The target was the addiction module antidote protein of the HigA family, from bacteria.

Target sequence: MSRKRDIPPLHPGKLLLEEFMHPMGLTQYRLAKGTGLPSIHISSIVRGRRSITAETALRLGRFFGMSAEFWINAQAHYDLQVAESKIADTVRREVTPFAEMAIATQA

Starting nanobody (numbered sequentially along the chain): QVQLVESGGGLVQPRGSLRLSCAASGFTHDISPESWYRQAPGKEREMVSTIYIRWGLANYSDSVKGRFTISRDNAKNTVYLHMNSLKPEDTAVYYCNARDKKINPWGQGTQVTVSS

Modelled complex:
């Protein structure tokens, strides 16, 4: 199976900017003040240069009225996409599913 | 004009399940339903779930997390709310909505009643 096209992973900072801040007219300054996060952390996140940590997820979740898990899942989804693009074939080659090992040894 | 049509509500036993559907009318192709809200008698309308298709993510209120699942059929321009493990406190009129910056239409809603 060949991959014809790869879509670049979408950093959760872009999610924050495009789906939350822009539609609400919310500046980075107001977000920093509202969340208690340093302005440099927010600017780094929206530029895709800083990950959403657990603390950041808690603060964003509280500020936007949603669960912290949403933000953690956005980061985890991004991290998995990046990892898949780099090492998925290596992992498939090097790691055998346990169930397939168990089936083979039963023979 | 713009219409969102909710369907699939009804009377259900506790711990039962329902699937709600929401479609935009055929005379506006730019409206894409993306969220569900609900309103119980005498209470304010509250967010239940929102789907972020571009990001492969969904958001749920704490009261429904783990029990409800939002999904979307892009070909039909339809959003669904799969409700499981229903409780009497889930009784409400359920509304879908589109996150269109210029237009934010509400439909008539669909009644969900969970017997106590």
């Amino acid at each position: 199976m060949s991959r014809k096209r790869d879509i670049p992973p979408l950093h959760p900072g872009k999610l924050l900017l495009e789906e939350f801040m822009h539609p609400m007219g919310l500046t980075q300054y107001r977000l920093a003040k509202g969340t208690g996060l340093p302005s440099i952390h927010i600017s780094s996140i929206v530029r895709g240069r800083r990950s959403i940590t657990a603390e950041t997820a808690l603060r964003l979740g509280r500020f936007f009225g949603m669960s912290a898990e949403f933000w953690i899942n956005a980061q985890a989804h991004y991290d998995l996409q990046v990892a898949e693009s780099k090492i998925a074939d290596t992992v498939r080659r090097e790691v055998t599913p346990f169930a397939e090992m168990a089936i083979a040894t039963q023979a | 004009q713009v219409q969102l049509v909710e369907s699939g509500g009804g009377l259900v036993q506790p711990r039962g399940s329902l699937r709600l559907s929401c479609a935009a009318s055929g005379f506006t192709h730019d409206i894409s339903p993306e969220s569900w809200y609900r309103q119980a008698p005498g209470k304010e309308r509250e967010m239940v779930s929102t789907i972020y298709i571009r990001w492969g993510l969904a958001n749920y209120s704490d009261s429904v997390k783990g029990r409800f699942t939002i999904s979307r059929d892009n070909a039909k321009n339809t959003v669904y709310l799969h409700m499981n493990s229903l409780k009497p406190e889930d009784t409400a009129v359920y509304y879908c909505n589109a996150r269109d910056k210029k237009i934010n239409p509400w439909g008539q809603g669909t009644q969900v009643t969970v017997s106590s």

All structures and outcomes described here came from computational prediction, and none was measured in an experiment.

Step 1 put methionine in place of the nanobody's Glu34 (CDR1) and lysine in place of Ala58 (CDR2), and predicted binding was stronger. Position 34 had no consistent contact with the target in either form, and position 58 only grazed target Phe70 before and after. Elsewhere, nanobody Arg99 came to rest against target Pro23. Any benefit was probably indirect and could not be assigned to either mutation alone. The double mutant became the incumbent.

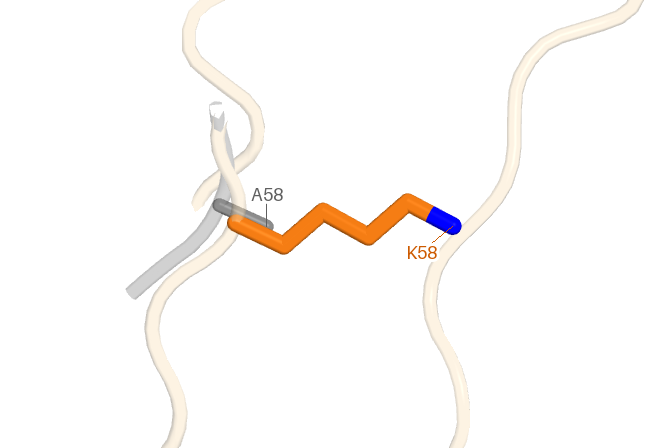
Lysine in place of Ala58, with no target residue near enough to draw; close-ups show the old side chain in gray, the new one in orange and target residues in blue. The close-ups each come from a single predicted structure, whose polar contacts are dashed; the text goes by what most predictions agree on, which may be fewer bonds.

In step 2, valine in place of Leu57 (CDR2) was predicted to be beneficial. Both side chains lay against Phe70, Asn73 and Ala74 on a target helix. With valine, nanobody Trp55 gained a hydrogen bond to the backbone of target His11, while nanobody Arg54 reached target Leu10 and lost its salt bridge to target Glu18. The shorter side chain may have let the loop settle more closely. Val57 was carried forward.

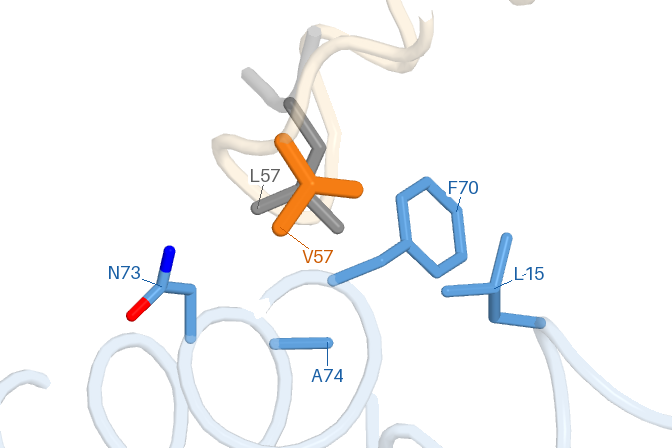
Valine in place of Leu57, with target Leu15, Phe70, Asn73 and Ala74.

Phenylalanine in place of Tyr52 (CDR2), in step 3, weakened the modelled interaction. Either ring sat against target Leu15, Glu19, Phe20 and Phe70, so the contacts did not explain the loss. The hydroxyl may have suited the polar edge of this otherwise hydrophobic patch. Tyr52 was retained.

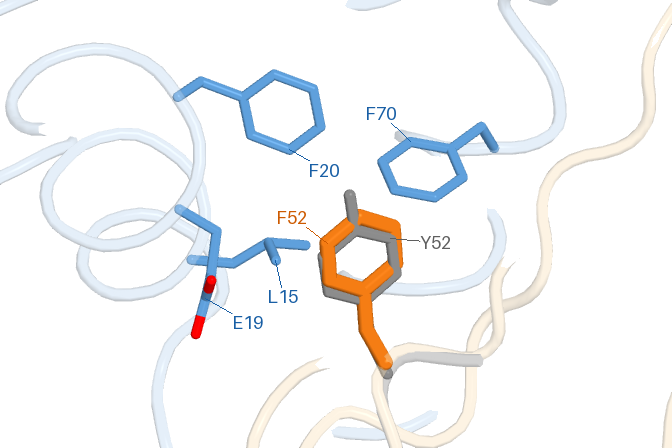
Phenylalanine in place of Tyr52, with target Leu15, Glu19, Phe20 and Phe70.

Step 4 combined tyrosine in place of Trp55 with proline in place of Lys58, both in CDR2, and was predicted to be strongly deleterious. Trp55 had nestled against target Leu10, Lys14, Leu15 and Glu19 and bonded to the His11 backbone, whereas the variant could not be placed reliably. Tyrosine lacks the breadth of the indole ring, and proline constrains the backbone, so either could have contributed. The incumbent stood.

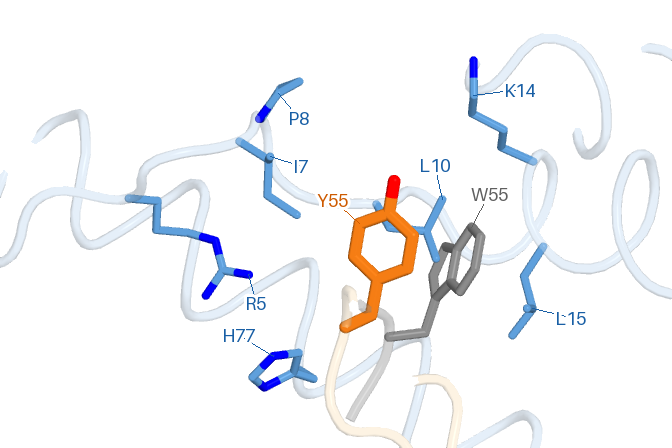
Tyrosine in place of Trp55, with target residues including Leu10, Lys14, Leu15 and His77.

With methionine in place of Trp55 and proline in place of Arg99 (CDR3), step 5 gave much weaker predicted binding. No dependable binding mode emerged. Methionine is hydrophobic but has neither a flat ring nor a side-chain hydrogen-bond donor, and proline could not reproduce the salt bridge from Arg99 to target Glu19. The two losses could not be separated, and neither mutation was kept.

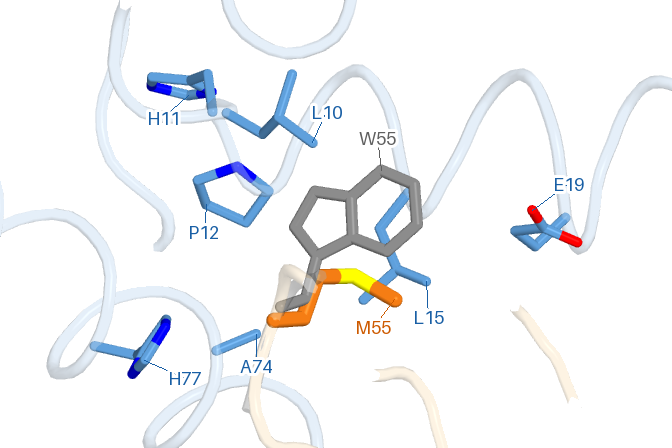
Methionine in place of Trp55, laid onto the earlier pose, with target residues including Leu10, His11, Leu15 and Glu19.

Step 6, histidine in place of Tyr52 together with arginine in place of Lys58, was predicted to diminish binding sharply. The variant's position on the target was uncertain. Arginine preserved the charge at a peripheral site, while histidine offered a smaller, more polar ring to target Leu15, Phe20 and Phe70. Histidine was thus the likelier cause, although it was not tested alone. The pair was discarded.

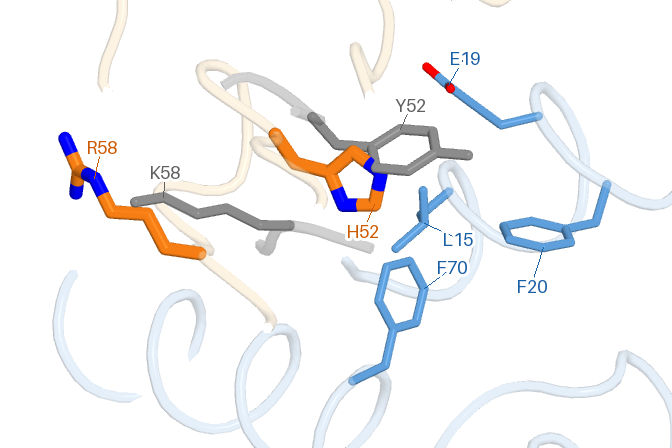
Histidine in place of Tyr52 and arginine in place of Lys58, with target Leu15, Glu19, Phe20 and Phe70.

In step 7, leucine in place of Val57 and glycine in place of Lys58 made the modelled interaction much weaker. Leucine still met target Phe70, Asn73 and Ala74, and glycine still brushed Phe70. However, the contacts gained in step 2 disappeared: nanobody Arg54 left target Leu10, and Trp55 lost its bond to the target His11 backbone. This fitted a preference for valine, though the flexibility of glycine may have added to the loss. The incumbent was unchanged.

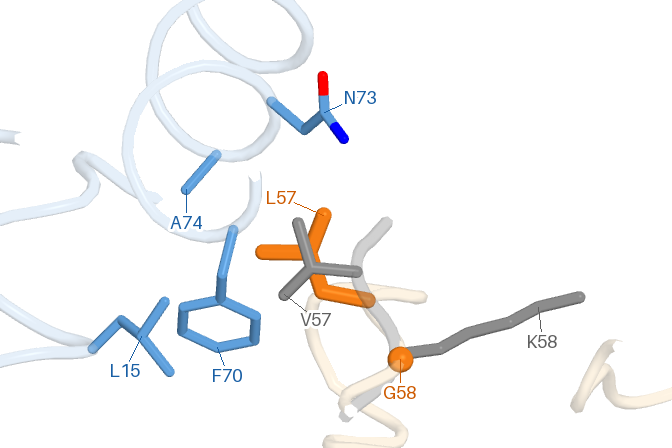
Leucine in place of Val57 and glycine in place of Lys58, with target Leu15, Phe70, Asn73 and Ala74.

Tyrosine in place of Ser32 (CDR1), in step 8, was predicted to boost binding. Serine had only skimmed target Glu19, and tyrosine made no lasting contact of its own. The pose shifted, however: nanobody Trp55 added a hydrogen bond to the backbone of target Leu10, and nanobody Asn59 eased away from target Phe70. The bulky ring may have acted indirectly, by changing how the loops sat. This variant became the incumbent.

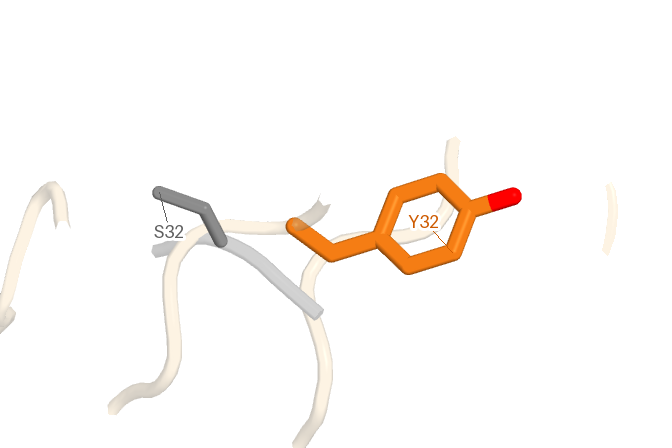
Tyrosine in place of Ser32, with no target residue near enough to draw.

In step 9, alanine in place of Arg54 (CDR2) was predicted to be neutral. Arginine had lain against target Ile7 and Leu10, and alanine kept only Leu10. Meanwhile, nanobody Tyr32 reached target Leu10 and Lys14, and nanobody Asn59 settled against target Met66, perhaps compensating. The long, charged side chain appeared dispensable, but with no gain the incumbent kept Arg54.

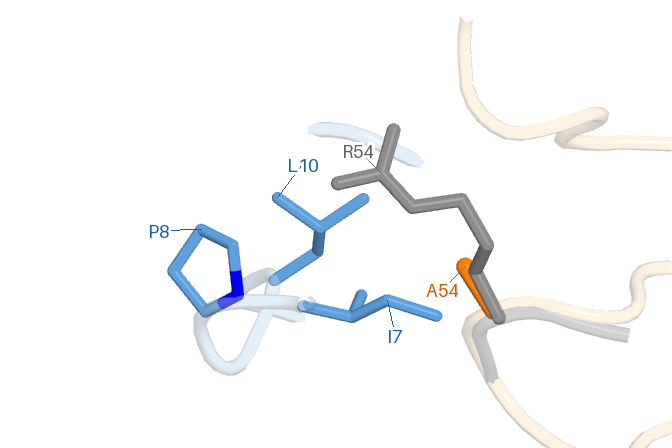
Alanine in place of Arg54, with target Ile7, Pro8 and Leu10.

Step 10 tested tyrosine in place of Trp55 alone, and predicted binding was far weaker. Tryptophan had hydrogen-bonded to the backbone of target Leu10 and His11 while resting on Leu10, Lys14 and Leu15; the tyrosine variant found no reliable pose. Aromatic character alone was evidently insufficient, and the site probably needed the particular shape and hydrogen bonding of tryptophan, which was retained.

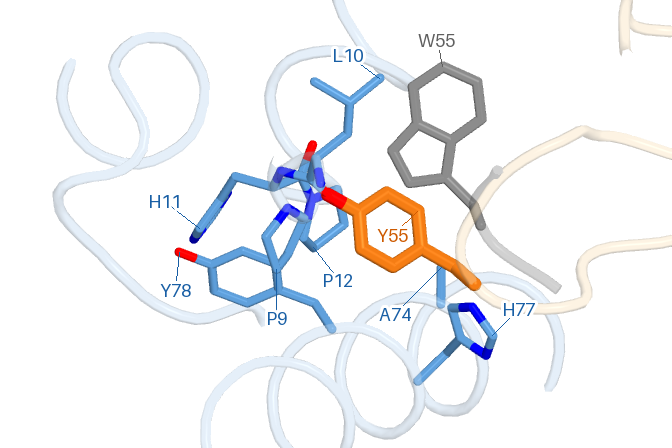
Tyrosine in place of Trp55, laid onto the earlier pose, with target residues including Leu10, His11, Ala74 and His77.

Asparagine in place of Ile31 (CDR1) and aspartate in place of Arg54, in step 11, were together predicted to be strongly deleterious. Both original residues had touched target Ile7, with Arg54 also covering Leu10, and the new complex was poorly defined. Since alanine had been tolerated at 54, losing arginine was an unlikely explanation by itself. Short polar groups may have suited this hydrophobic loop surface poorly. Neither was adopted.

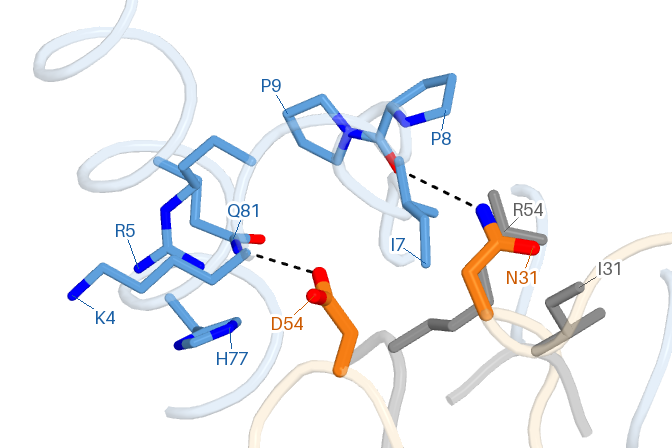
Aspartate in place of Arg54 and asparagine in place of Ile31, with target residues including Arg5, Ile7, Pro8 and His77.

Step 12 introduced histidine in place of both Pro33 (CDR1) and Trp55, and the modelled interaction became far weaker. No trustworthy pose was obtained. Pro33 had leaned on target Glu19 and may have stiffened its loop. Histidine at 55 could donate a hydrogen bond but would cover less of target Leu10 and Leu15 than tryptophan. Either change could have been responsible, and both were dropped.

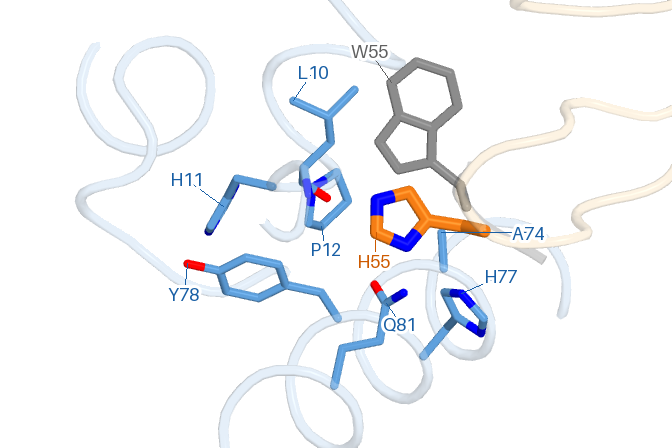
Histidine in place of Trp55, laid onto the earlier pose, with target residues including Leu10, His11, Ala74 and His77.

For step 13, glycine in place of Arg54 with leucine in place of Val57, predicted binding fell steeply. The variant lacked a credible placement. Glycine removed even the methyl group with which alanine had reached target Leu10, and may have loosened CDR2, while leucine had already compared poorly with valine beside target Phe70. Their shares were unresolved, and the incumbent remained.

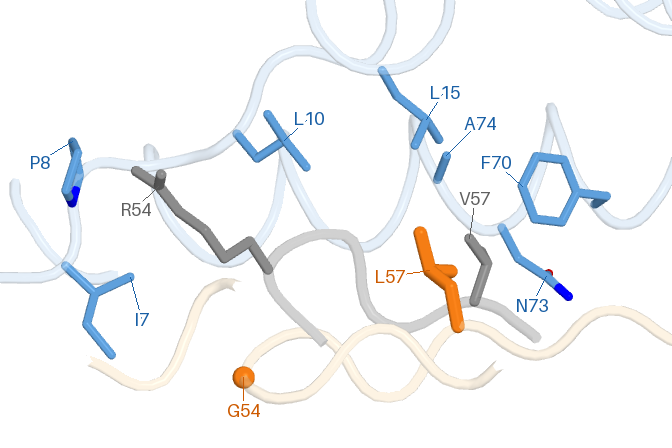
Leucine in place of Val57 and glycine in place of Arg54, with target residues including Ile7, Leu10, Phe70 and Ala74.

Phenylalanine in place of Val57, in step 14, was predicted to diminish binding greatly. Valine had fitted against target Phe70, Asn73 and Ala74, but the variant could not be docked with confidence. As the only mutation, it suggested that hydrophobicity was not enough here and that a large ring exceeded the available space. Valine stayed.

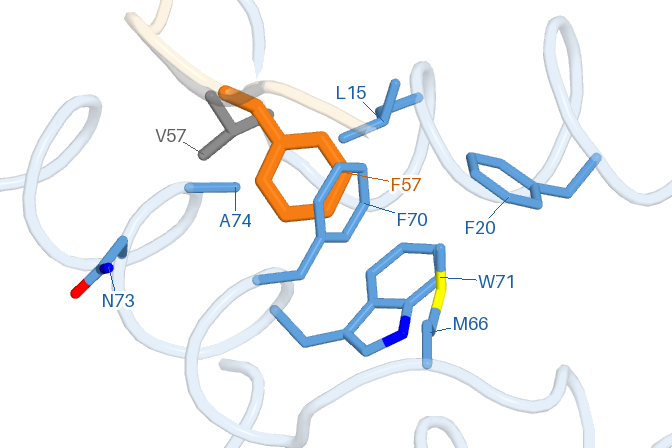
Phenylalanine in place of Val57, laid onto the earlier pose, with target residues including Leu15, Phe70, Asn73 and Ala74.

In step 15, isoleucine in place of Arg54 and threonine in place of Gly56 (CDR2) gave much weaker predicted binding. The binding mode became uncertain. Isoleucine might have suited target Ile7 and Leu10 chemically, but both new residues were beta-branched and could have strained the turn carrying Trp55. Gly56 had also lain just within reach of target His77, possibly leaving little room for a side chain. The pair was rejected.

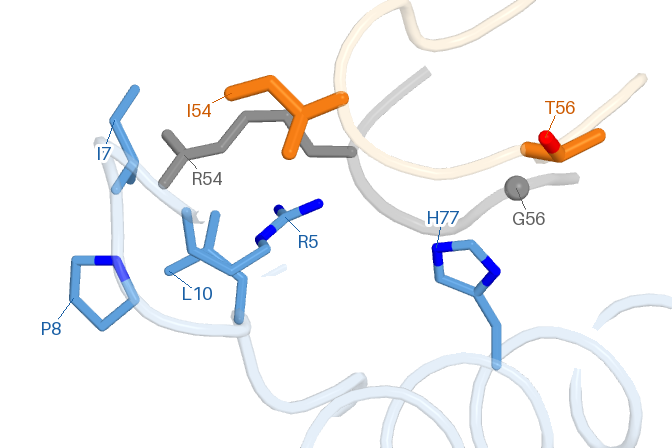
Isoleucine in place of Arg54 and threonine in place of Gly56, laid onto the earlier pose, with target Arg5, Ile7, Pro8, Leu10 and His77.

Step 16, with glutamate in place of both Pro33 and Asn59 (CDR2), was predicted to be highly deleterious. No well-defined complex resulted. Pro33 had sat against target Glu19, where another carboxylate would probably be repelled. Asn59 had lightly touched target Met66 and Phe70, which offered no partner for a charge. Neither effect was isolated, and neither mutation was retained.

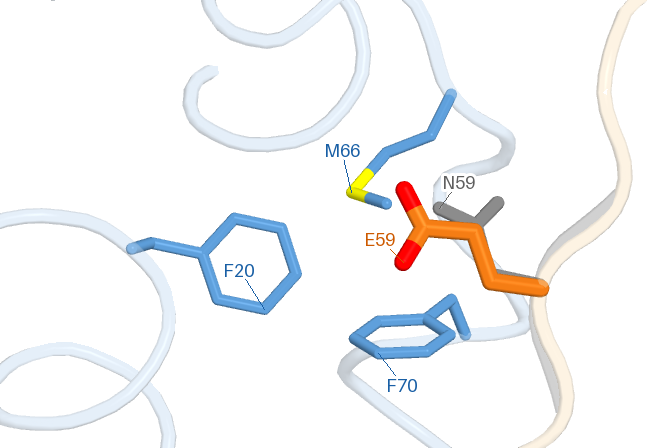
Glutamate in place of Asn59, laid onto the earlier pose, with target Phe20, Met66 and Phe70.

Leucine in place of Val57 and threonine in place of Lys58, in step 17, greatly weakened the modelled interaction. Both positions kept their target neighbors, but the pose moved. Nanobody Trp55 lost its hydrogen bonds to the backbone of target Leu10 and His11, and nanobody Arg54 approached the like-charged target Lys14. Renewed contact between nanobody Asn59 and target Phe70 did not compensate. As in step 7, leucine may have displaced the loop, though the change at 58 could also have mattered. The incumbent held.

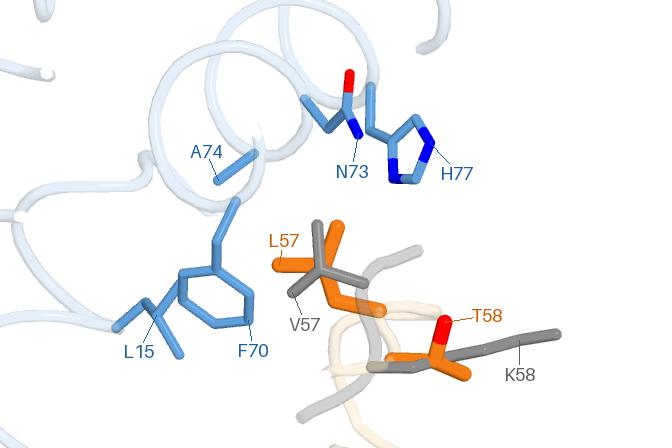
Leucine in place of Val57 and threonine in place of Lys58, with target Leu15, Phe70, Asn73, Ala74 and His77.

In step 18, lysine in place of Val57 left predicted binding far weaker. The variant had no reliable pose. A long, charged side chain was presumably hard to accommodate against target Phe70, Asn73 and Ala74. Together with the results for leucine and phenylalanine, this pointed to a tight site suited to a compact nonpolar residue. Val57 was kept.

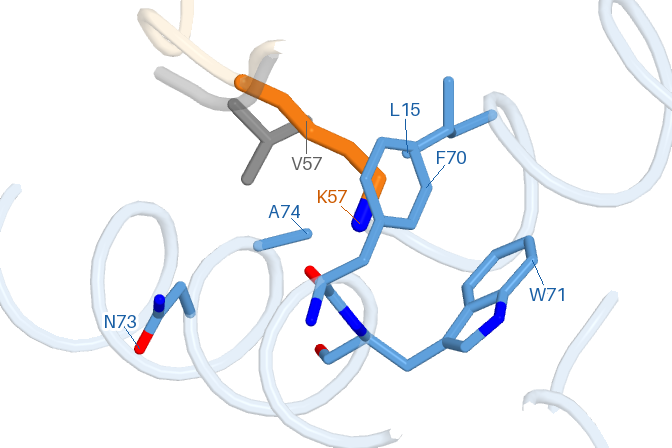
Lysine in place of Val57, laid onto the earlier pose, with target Leu15, Phe70, Trp71, Asn73 and Ala74.

Step 19 paired isoleucine in place of Asn59 with tyrosine in place of Lys101 (CDR3), and was predicted to be strongly deleterious. The complex could not be modelled with confidence. Tyrosine could not maintain the salt bridge from Lys101 to target Glu19, a plausible cause, although isoleucine might also have disturbed the edge of the interface near target Met66 and Phe70. Neither was carried forward.

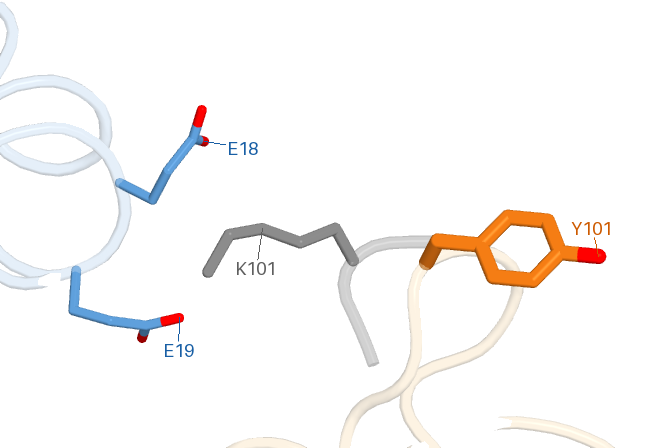
Tyrosine in place of Lys101, laid onto the earlier pose, with target Glu18 and Glu19.

The best design overall was that from step 8, with tyrosine in place of Ser32, methionine in place of Glu34, valine in place of Leu57 and lysine in place of Ala58. Its predicted binding was far stronger than that of the starting nanobody, and its interface was modelled with moderate confidence.

Final sequence: QVQLVESGGGLVQPRGSLRLSCAASGFTHDIYPMSWYRQAPGKEREMVSTIYIRWGVKNYSDSVKGRFTISRDNAKNTVYLHMNSLKPEDTAVYYCNARDKKINPWGQGTQVTVSS

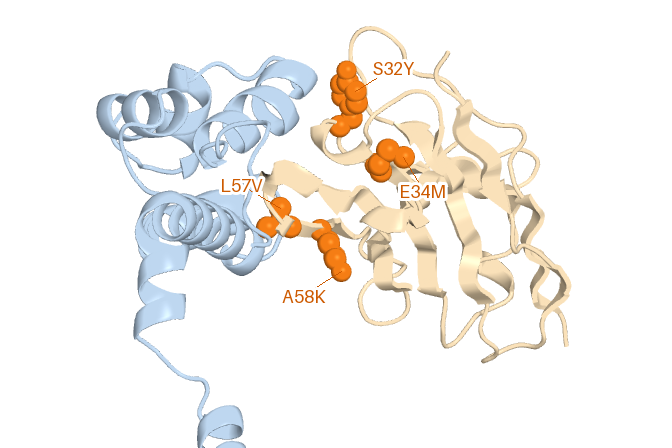
The whole final complex, with the target in pale blue, the nanobody in pale orange and side chains differing from the start as orange spheres.

The predictions favored an interface carried mainly by CDR2. They called for tryptophan at 55, lying on target Leu10, Lys14 and Leu15 and bonding to the Leu10 and His11 backbone; tyrosine at 52, over target Leu15, Glu19, Phe20 and Phe70; and compact valine at 57, against target Phe70, Asn73 and Ala74. In support, nanobody Arg99 and Lys101 supplied positive charge to target Glu19, Pro33 rested on that same residue, and Ile31 covered target Ile7, although none of these was varied alone. Tyrosine at 32 appeared to help indirectly, and position 54 accepted arginine or alanine. The predictions argued against replacing Trp55, removing the Tyr52 hydroxyl, or putting a larger or charged residue at 57. Less certainly, since the mutations came in pairs, they disfavored acidic residues near target Glu19, short polar residues facing target Ile7, and changes likely to reshape the CDR2 backbone.